# Reading an antibody interface on a Nif11 domain-containing protein

The target is a Nif11 domain-containing protein from Synechococcales, or possibly one domain of it. Its binding site is almost entirely helical and mixes hydrophobic side chains with charged and polar ones.

Target sequence: MGKKCTKYEKEKRILQFVQMLSKGAVNSELIRYAADEWGIGKRQAEDYLAEARQVVIDDVNHDRKVVVAEMVHMMKAVMKEGFRTGQLNSVIGAANTLSRVAKL

The starting binder is an antibody Fv: VH: EVQLQQSGPELVRPGASMKISCKASGYRFRYHFMNWVKQSHGKNLEWIGLISPLRGITSYNQKFKGKATLTVDKSSSTAYMELLSLTSEDSAVYYCARLLVLPGNKTRFDYWGQGTTLTVSS VL: QAVVTQESALTTSPGETVTLTCRSSTGAITEGTDVNWVQEKPDHLFTGLIGGTNSRVPGVPARFSGSLIGDKAALTITGAQTEDEAIYFCALWIDDLWVFGGGTKLTVL

In silico complex, binder last:
Amino acid sequence: MGKKCTKYEKEKRILQFVQMLSKGAVNSELIRYAADEWGIGKRQAEDYLAEARQVVIDDVNHDRKVVVAEMVHMMKAVMKEGFRTGQLNSVIGAANTLSRVAKL
Amino acid sequence: EVQLQQSGPELVRPGASMKISCKASGYRFRYHFMNWVKQSHGKNLEWIGLISPLRGITSYNQKFKGKATLTVDKSSSTAYMELLSLTSEDSAVYYCARLLVLPGNKTRFDYWGQGTTLTVSS
Amino acid sequence: QAVVTQESALTTSPGETVTLTCRSSTGAITEGTDVNWVQEKPDHLFTGLIGGTNSRVPGVPARFSGSLIGDKAALTITGAQTEDEAIYFCALWIDDLWVFGGGTKLTVL
């Protein structure tokens, strides 16, 4: 029989799951870990897992946005230099890359 | 490499408020608790509280409720502690410290800021 | 509020093994207790050593180890070195509060 979980204790459990997910743990491992370490059932463990997965998803989406922004800046620089030097193939290549990044 | 860089020393008058910053680098800011600790004259350490940048969850030492407010700015990876209604008893060195979650519902203080000296003087 | 008690001072010599202890006024420190050890060097240089009773922070020398001995938490330095001269704090999570001990000043002569 477990004690009522504080907001701090819940946050620790979610962060533990985030760490385990980041290292490739699968659902069955996480559910077993929660039972062994926290004395909670499958349903409550799945609730924590859903919150932890959303954290990882948000980080991946943020990382993707940063990469996209960096690629846009690099391609604009390539296009500027390509126009200045008359390297039309470089300008077209950068424009194609920008179109893929922007999903155009 | 993990670094916690705190704002510089402060000299303030009684009754004022002030905010200490702790800029984190070298790790995913949202994945670790940030703690604040007061070191009074000599070597006494008192825990003020913690904040999780993930969802803004805070936990305070009851002694510091109403005195300290913990916040974060995720976009700049910076934690803040605001101290209100300062008195000479608030003169101390204040530290931020990162707390890592370990297996078995345990945690570990690993990296500390350099400290911020606060002097409250009339 | 809980009180966490440590030796106020200990003296050792290079190469010796020294053990610092940490006791809680609320009862025995057990495997369920979240135990941390922190080092303070001059001037106000704090570094984490051990959390979760026995888990070293990466980069902390292997001569530092944490354990439970009877009702207490212990930090053992096996083969103390002159640079280990510092103040060592234990911290316990008790009743939703981190409680720090008074610190042990370790002198290495």
């Amino acid at each position: 029989m477990g004690k009522k979980c504080t907001k701090y204790e819940k946050e620790k459990r979610i962060l533990q799951f985030v760490q385990m997910l980041s290292k490739g743990a699968v659902n069955s491992e996480l559910i077993r870990y929660a039972a062994d370490e926290w004395g909670i059932g499958k349903r409550q463990a799945e609730d924590y897992l859903a919150e932890a997965r959303q954290v990882v998803i948000d980080d991946v989406n943020h990382d993707r946005k940063v990469v996209v922004a960096e690629m846009v800046h690099m391609m604009k620089a390539v296009m500027k230099e390509g126009f200045r030097t008359g390297q039309l193939n470089s300008v077209i290549g950068a424009a194609n890359t920008l179109s893929r990044v922007a999903k155009l | 490499e993990v670094q916690l860089q705190q704002s510089g020393p402060e000299l303030v008058r009684p009754g004022a408020s002030m905010k200490i910053s702790c800029k984190a680098s070298g790790y995913r800011f949202r994945y670790h608790f940030m703690n604040w600790v007061k070191q009074s004259h000599g070597k006494n350490l008192e825990w003020i509280g913690l904040i999780s940048p993930l969802r803004g969850i805070t936990s305070y030492n009851q002694k510091f409720k109403g005195k300290a407010t913990l916040t974060v700015d995720k976009s700049s990876s910076t934690a803040y502690m605001e101290l209100l209604s300062l008195t000479s008893e608030d003169s101390a060195v204040y530290y931020c410290a990162r707390l890592l979650v370990l297996p078995g519902n345990k945690t570990r203080f690993d990296y500390w800021g350099q400290g911020t000296t606060l002097t409250v003087s009339s | 509020q809980a009180v966490v008690t440590q030796e106020s001072a200990l003296t050792t010599s290079p190469g010796e093994t020294v053990t610092l202890t940490c006791r809680s006024s609320t009862g025995a420190i057990t495997e369920g207790t979240d135990v941390n050890w922190v080092q303070e060097k001059p001037d106000h240089l704090f570094t984490g050593l051990i959390g979760g009773t026995n888990s070293r922070v990466p980069g902390v020398p292997a001569r530092f180890s944490g354990s439970l001995i009877g009702d207490k938490a212990a930090l053992t330095i096996t083969g103390a070195q002159t640079e280990d001269e510092a103040i060592y704090f234990c911290a316990l999570w008790i009743d939703d509060l981190w409680v720090f001990g008074g610190g042990t000043k370790l002198t290495v002569l």

Binder residues are labelled heavy or light and numbered sequentially along each chain; all other residues are the target's. Every structure and every change in binding here is a computational prediction, unconfirmed by measurement. Each round edits the incumbent, the best design so far.

## Round 1: heavy Leu54Gln

Heavy Leu54, in CDR-H2, rests against Glu11, Leu15 and Val55. Should you expect heavy Leu54Gln to leave binding intact, or change it?

Prediction: Change it, for the better, and the edit is carried forward. The glutamine keeps the Val55 contact and hydrogen-bonds to Asp58, while heavy Arg30 gains contacts with Asp59 and His62. A polar residue may suit this partly acidic surface better than leucine does.

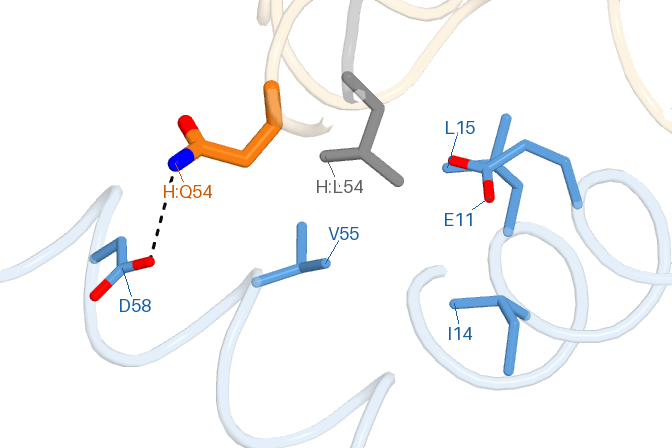
Heavy Leu54Gln, with the old side chain in gray, the new in orange, and target Glu11, Ile14, Leu15, Val55 and Asp58 in blue. In every panel, a dashed line is a polar contact in that particular model; the text follows the consensus of the predictions, so the two can differ.

## Round 2: heavy Pro103Leu

Heavy Pro103, in CDR-H3, only grazes Gln16 and Tyr33. If you try heavy Pro103Leu, what outcome do you anticipate?

Prediction: Essentially no change, so the incumbent stays. The leucine lies against Met20 and Tyr33. Heavy Leu102 gains a backbone hydrogen bond to Gln16, but heavy Asn105 loses its own to Lys12, so gains and losses may cancel.

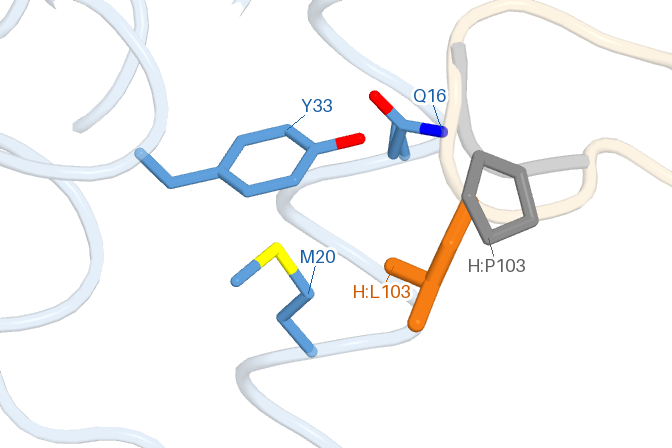
Heavy Pro103Leu beside target Gln16, Met20 and Tyr33.

## Round 3: heavy Gln54His

Heavy Gln54 touches Val55 and hydrogen-bonds to Asp58. After heavy Gln54His, does the binder attach better than before?

Prediction: No, about as before, and glutamine stays. Histidine still meets Val55 but lacks the Asp58 bond, and heavy Arg30 and heavy Arg55 shed some contacts. This suggests that the earlier gain owes more to replacing leucine than to that particular bond.

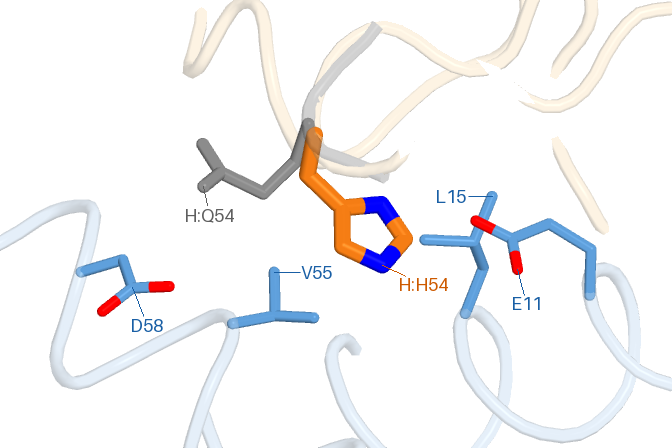
Heavy Gln54His beside target Glu11, Leu15, Val55 and Asp58.

## Round 4: heavy Tyr31Ile and Val101Gln

Heavy Tyr31, in CDR-H1, contacts Val18 and Val55 and hydrogen-bonds to Asp59. Heavy Val101, in CDR-H3, sits against Lys12, Leu15 and Gln16. Rank heavy Tyr31Ile plus Val101Gln against the incumbent: which binds more strongly?

Prediction: The incumbent does. The isoleucine touches Val18 and Asp59 but loses Val55 and the hydrogen bond. The glutamine keeps Leu15 and forms backbone-mediated hydrogen bonds with Lys12 and Gln19. Losing tyrosine's reach or placing a polar group by Leu15 could be responsible, but neither edit is tested alone.

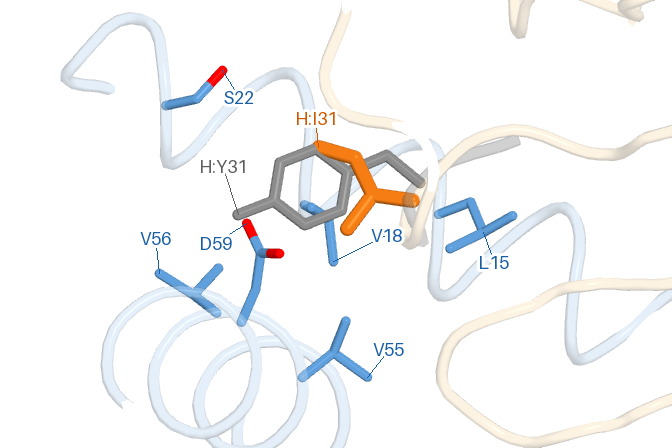
Heavy Tyr31Ile among target residues including Val18, Val55 and Asp59.

## Round 5: heavy Thr107Pro

Heavy Thr107, in CDR-H3, makes only glancing contact with Tyr8 and Lys12. Should you expect heavy Thr107Pro to preserve binding, or change it?

Prediction: Change it, for the better, making this the incumbent. Proline settles against Lys12, heavy Tyr31 reaches Gln19 and Ser22, and heavy Gln54 meets Leu15, although heavy Arg28 loses its salt bridges to Asp59 and Asp63. Proline restricts the backbone and may hold the loop in a shape that fits.

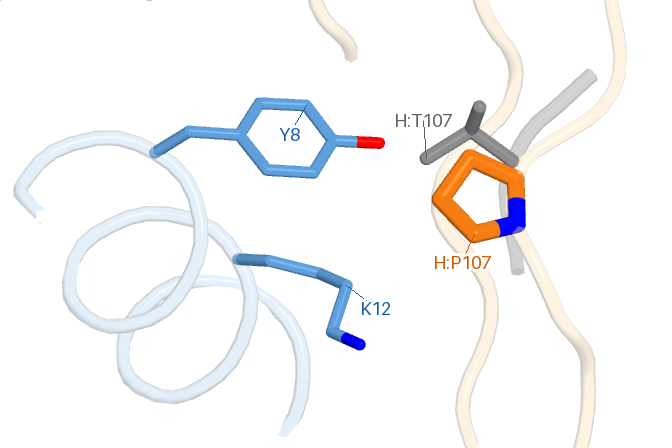
Heavy Thr107Pro beside target Tyr8 and Lys12.

## Round 6: light Asn54Ser

Light Asn54, in CDR-L2, has no lasting contact with the target. What outcome do you anticipate from light Asn54Ser?

Prediction: Essentially no change, and the edit is set aside. Serine does not engage the target either, which probably explains the indifference.

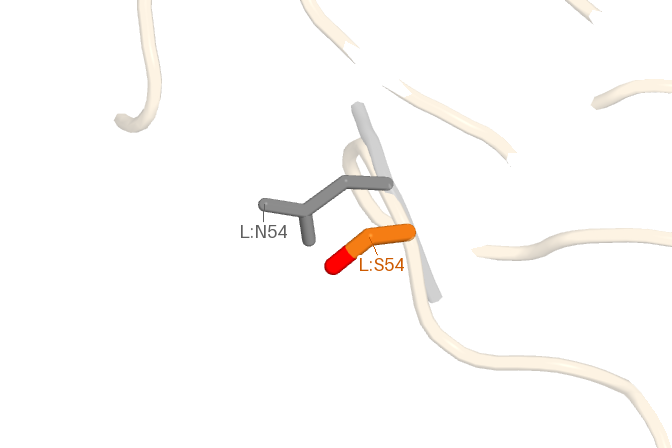
Light Asn54Ser, with no target residue near enough to draw.

## Round 7: heavy Phe33Lys

Heavy Phe33, in CDR-H1, nestles among Tyr8, Glu11, Lys12 and Leu15. After heavy Phe33Lys, does the binder attach better?

Prediction: No, it attaches far less well, and phenylalanine stays. The variant cannot be placed reliably on the target, so its contacts are unknown. A plausible reason is that lysine removes a flat packing surface and brings a positive charge near Lys12.

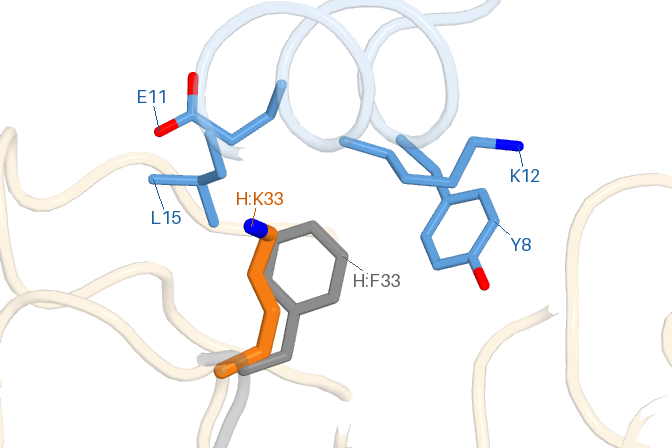
Heavy Phe33Lys, laid onto the earlier design's pose, with target Tyr8, Glu11, Lys12 and Leu15.

## Round 8: heavy Leu102Ile

Heavy Leu102, in CDR-H3, makes a backbone hydrogen bond to Gln16. Rank heavy Leu102Ile against the incumbent: which binds more strongly?

Prediction: Neither; they look equivalent, and the incumbent remains. Isoleucine keeps the bond, which presumably depends little on how the side chain branches.

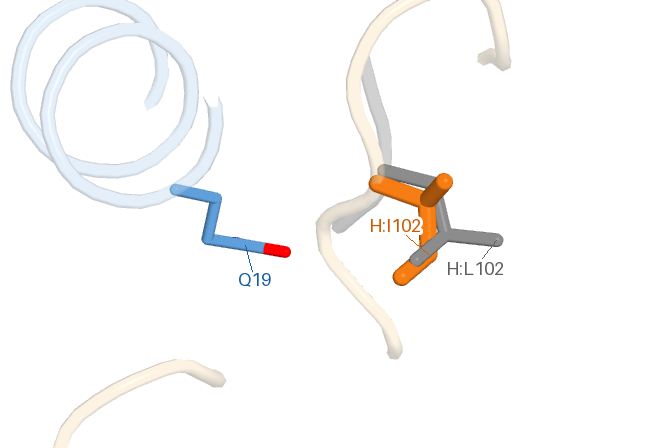
Heavy Leu102Ile beside target Gln19.

## Round 9: heavy Thr58Ile

Heavy Thr58, in CDR-H2, hydrogen-bonds to Lys7 through its backbone. Should you expect heavy Thr58Ile to leave binding intact, or change it?

Prediction: Leave it intact, so threonine stays. The backbone bond survives, and heavy Tyr31 picks up contact with Val18. The threonine hydroxyl seems dispensable here.

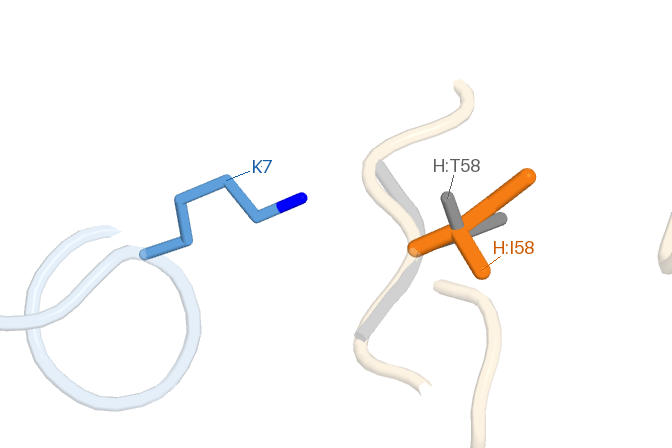
Heavy Thr58Ile beside target Lys7.

## Round 10: heavy Arg55Lys

Heavy Arg55, in CDR-H2, forms salt bridges with Glu11 and Glu51 and leans on Ile14 and Val55. If you try heavy Arg55Lys, what do you anticipate?

Prediction: A decline, so arginine stays. Lysine retains only the Glu51 bridge, and nearby contacts shift, with heavy Tyr31 giving up contacts to Gln19 and Ser22. Charge alone appears insufficient: arginine's longer reach and broad guanidinium group probably let it span the glutamates.

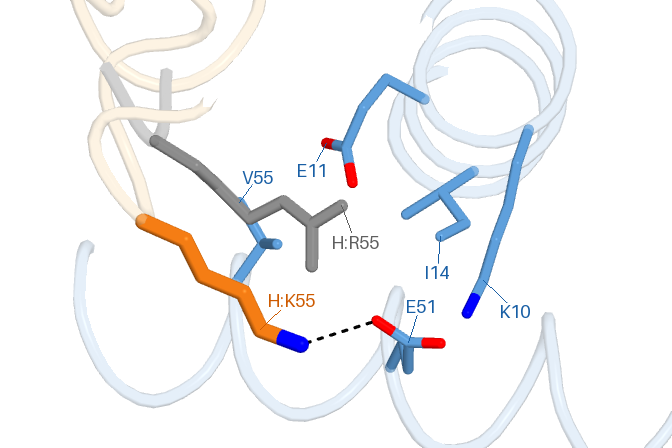
Heavy Arg55Lys among target Lys10, Glu11, Ile14, Glu51 and Val55.

## Round 11: heavy Gly104Lys

Heavy Gly104, in CDR-H3, makes a backbone hydrogen bond to Tyr33. After heavy Gly104Lys, does the binder attach better than before?

Prediction: No, about as before, and glycine stays. Lysine keeps the bond and rests on Tyr33, while heavy Pro103 trades Gln16 for Tyr33. The loop seems to have room for a side chain here without profiting from this one.

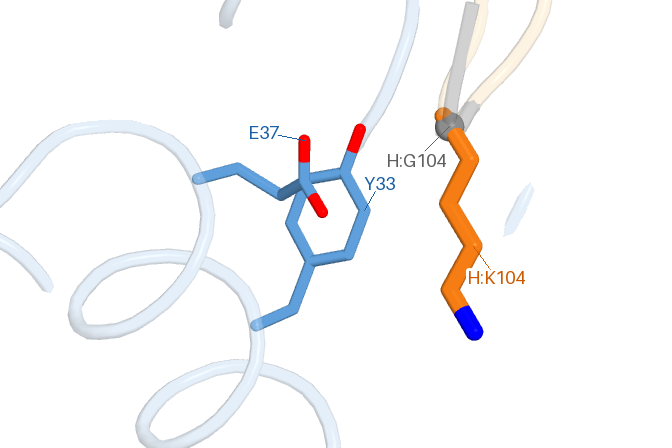
Heavy Gly104Lys beside target Tyr33 and Glu37.

## Round 12: heavy Pro103Leu and Arg108Met

Heavy Pro103 now lies against Gln16, Gln19 and Met20, while heavy Arg108, also in CDR-H3, has no stable target contact. Which binds more strongly, heavy Pro103Leu plus Arg108Met or the incumbent?

Prediction: Neither; they look equivalent, and the pair is set aside. Leucine touches Gln16, Met20 and Tyr33, methionine finds no steady partner, and heavy Tyr31 loses hydrogen bonds to Gln19 and Ser22. Contacts appear to be exchanged with little net gain.

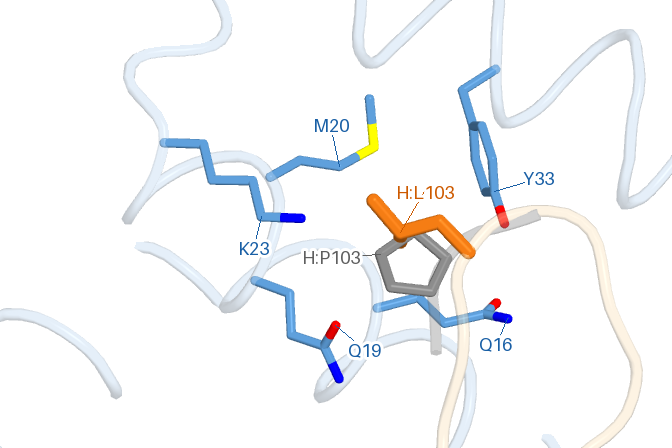
Heavy Pro103Leu among target Gln16, Gln19, Met20, Lys23 and Tyr33.

## Round 13: heavy Asn105Tyr

Heavy Asn105, in CDR-H3, makes a backbone hydrogen bond to Gln16. Should you expect heavy Asn105Tyr to leave binding intact, or change it?

Prediction: Leave it intact, and the incumbent holds. Tyrosine only brushes Gln16, heavy Pro103 gains contact with Tyr33, and heavy Tyr31 loses its Ser22 bond. The added ring apparently finds no useful surface.

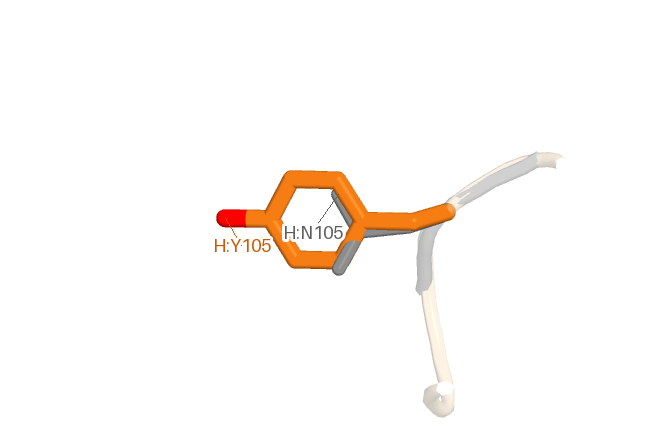
Heavy Asn105Tyr, with no target residue close enough to show.

## Round 14: heavy Asn105Ser

Heavy Asn105 therefore still has its backbone bond to Gln16. What do you anticipate from the smaller side chain of heavy Asn105Ser?

Prediction: Essentially no change, so asparagine stays. Serine, too, scarcely meets Gln16. With large and small replacements both tolerated, this position probably contributes little.

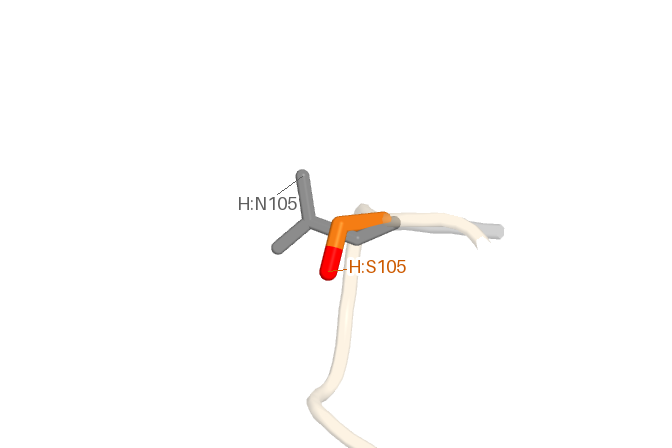
Heavy Asn105Ser, with no target residue within drawing range.

## Round 15: heavy Gln54Gly and Arg108Met

Heavy Gln54 now rests on Leu15 and Val55, and heavy Arg108 still lacks a steady target partner. After heavy Gln54Gly plus Arg108Met, does the binder attach better?

Prediction: Yes, it attaches better, and both edits are carried forward. Neither new residue keeps contact with the target. Heavy Arg28 regains its salt bridges to Asp59 and Asp63, and heavy Tyr31 meets Val18, while some contacts with Gln19 and Ser22 lapse.

Glycine may let the neighboring loops settle differently, consistent with leucine's packing at heavy position 54 being unnecessary. Heavy Arg108Met belongs to a neutral pair in round 12, which points toward the glycine, but no variant isolates either edit.

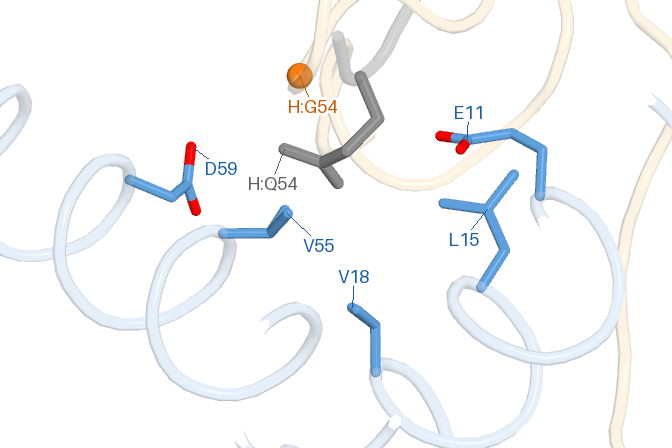
Heavy Gln54Gly near target Glu11, Leu15, Val18, Val55 and Asp59.

## Round 16: heavy Val101Ala and Gly104Gln

Heavy Val101 touches Leu15 and Gln16, and heavy Gly104 has its backbone bond to Tyr33. Rank heavy Val101Ala plus Gly104Gln against the incumbent: which binds more strongly?

Prediction: Neither; they look equivalent, and the incumbent remains. Alanine contacts Leu15 and Gln19, while glutamine only skims Gln16 and Tyr33. Backbone bonding to Gln16 passes from heavy Leu102 and heavy Asn105 to heavy Pro103, suggesting a loop that can rearrange at little cost.

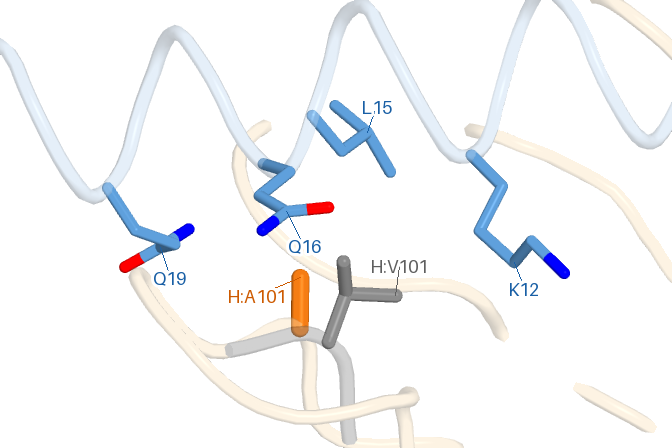
Heavy Val101Ala beside target Lys12, Leu15, Gln16 and Gln19.

## Round 17: heavy Arg30Asn

Heavy Arg30, in CDR-H1, forms a salt bridge with Asp59 and lies against His62. Should you expect heavy Arg30Asn to leave binding intact, or change it?

Prediction: Leave it intact, and arginine stays. Asparagine has only marginal contact with Leu15, Val55 and Asp59. The lost bridge may be redundant, since heavy Arg28 and heavy Tyr31 also engage Asp59.

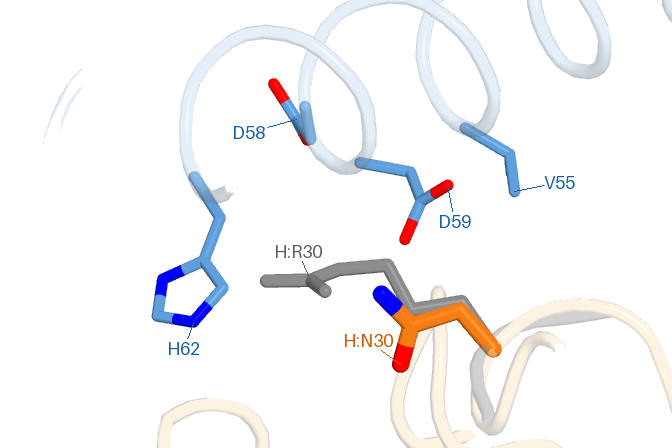
Heavy Arg30Asn beside target Val55, Asp58, Asp59 and His62.

## Round 18: heavy Arg28Tyr and Phe33Trp

In CDR-H1, heavy Arg28 forms salt bridges with Asp59 and Asp63, and heavy Phe33 sits among Tyr8, Glu11, Lys12 and Leu15. If you try heavy Arg28Tyr plus Phe33Trp, what do you anticipate?

Prediction: A large decline, and neither edit is kept. Tyrosine loses the bridges and hardly reaches Asp59. Tryptophan keeps phenylalanine's partners, but heavy Leu50 parts from Tyr8 and heavy Ser52 from Glu11, while light Asp34 gains a hydrogen bond to Tyr8. Crowding by the larger ring, the lost charge, or both could explain the result.

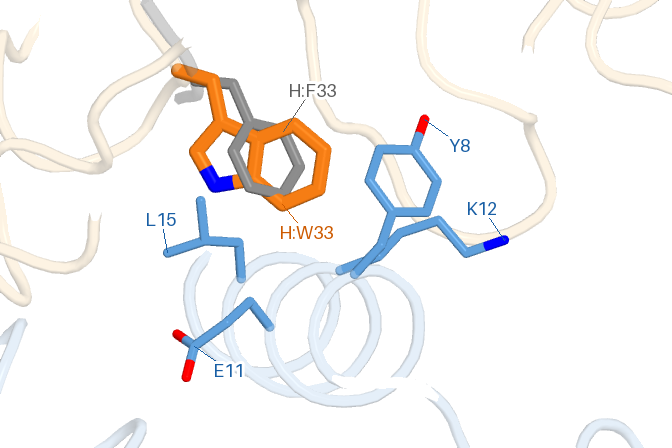
Heavy Phe33Trp among target Tyr8, Glu11, Lys12 and Leu15.

## The best design and what the predictions favor

The best design comes from round 15. It differs from the start by heavy Leu54Gly, Thr107Pro and Arg108Met, is predicted to bind far better, and has a confidently modelled interface.

Final sequence: VH: EVQLQQSGPELVRPGASMKISCKASGYRFRYHFMNWVKQSHGKNLEWIGLISPGRGITSYNQKFKGKATLTVDKSSSTAYMELLSLTSEDSAVYYCARLLVLPGNKPMFDYWGQGTTLTVSS VL: QAVVTQESALTTSPGETVTLTCRSSTGAITEGTDVNWVQEKPDHLFTGLIGGTNSRVPGVPARFSGSLIGDKAALTITGAQTEDEAIYFCALWIDDLWVFGGGTKLTVL

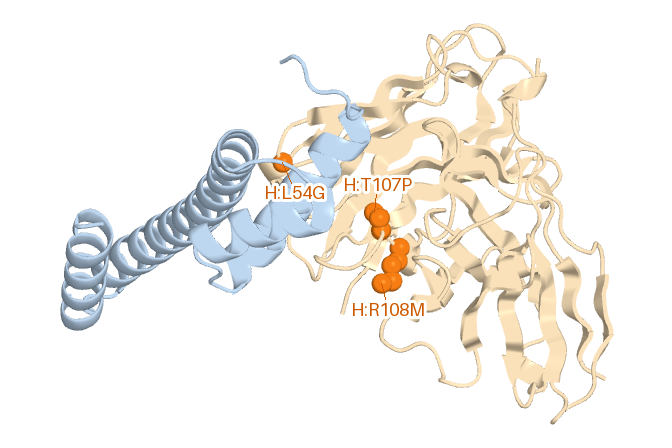
The whole final complex, with the target pale blue, the binder pale orange, and side chains that differ from the start as orange spheres.

The predictions favor phenylalanine at heavy 33, against Tyr8, Glu11, Lys12 and Leu15, and arginine at heavy 55, spanning Glu11 and Glu51. Heavy Leu50, heavy Leu99 and light Trp93 add hydrophobic packing around Tyr8, though none is varied. Keeping heavy Tyr31 and heavy Arg28 by the acidic Asp59 and Asp63 patch also looks favorable, on the evidence of paired edits only.

The predicted gains come with proline at heavy 107 and with replacing leucine at heavy 54, first by glutamine and then by glycine alongside heavy Met108. Loop shape may therefore matter more than added bulk. Heavy positions 102 to 105, which bond mostly through the backbone, tolerate the side chains tried but reward none.

The predictions argue against lysine at heavy 33 or 55, against heavy Tyr31Ile with Val101Gln, and against heavy Arg28Tyr with Phe33Trp. Where a side chain fits this target closely, they favor preserving its shape as well as its chemistry.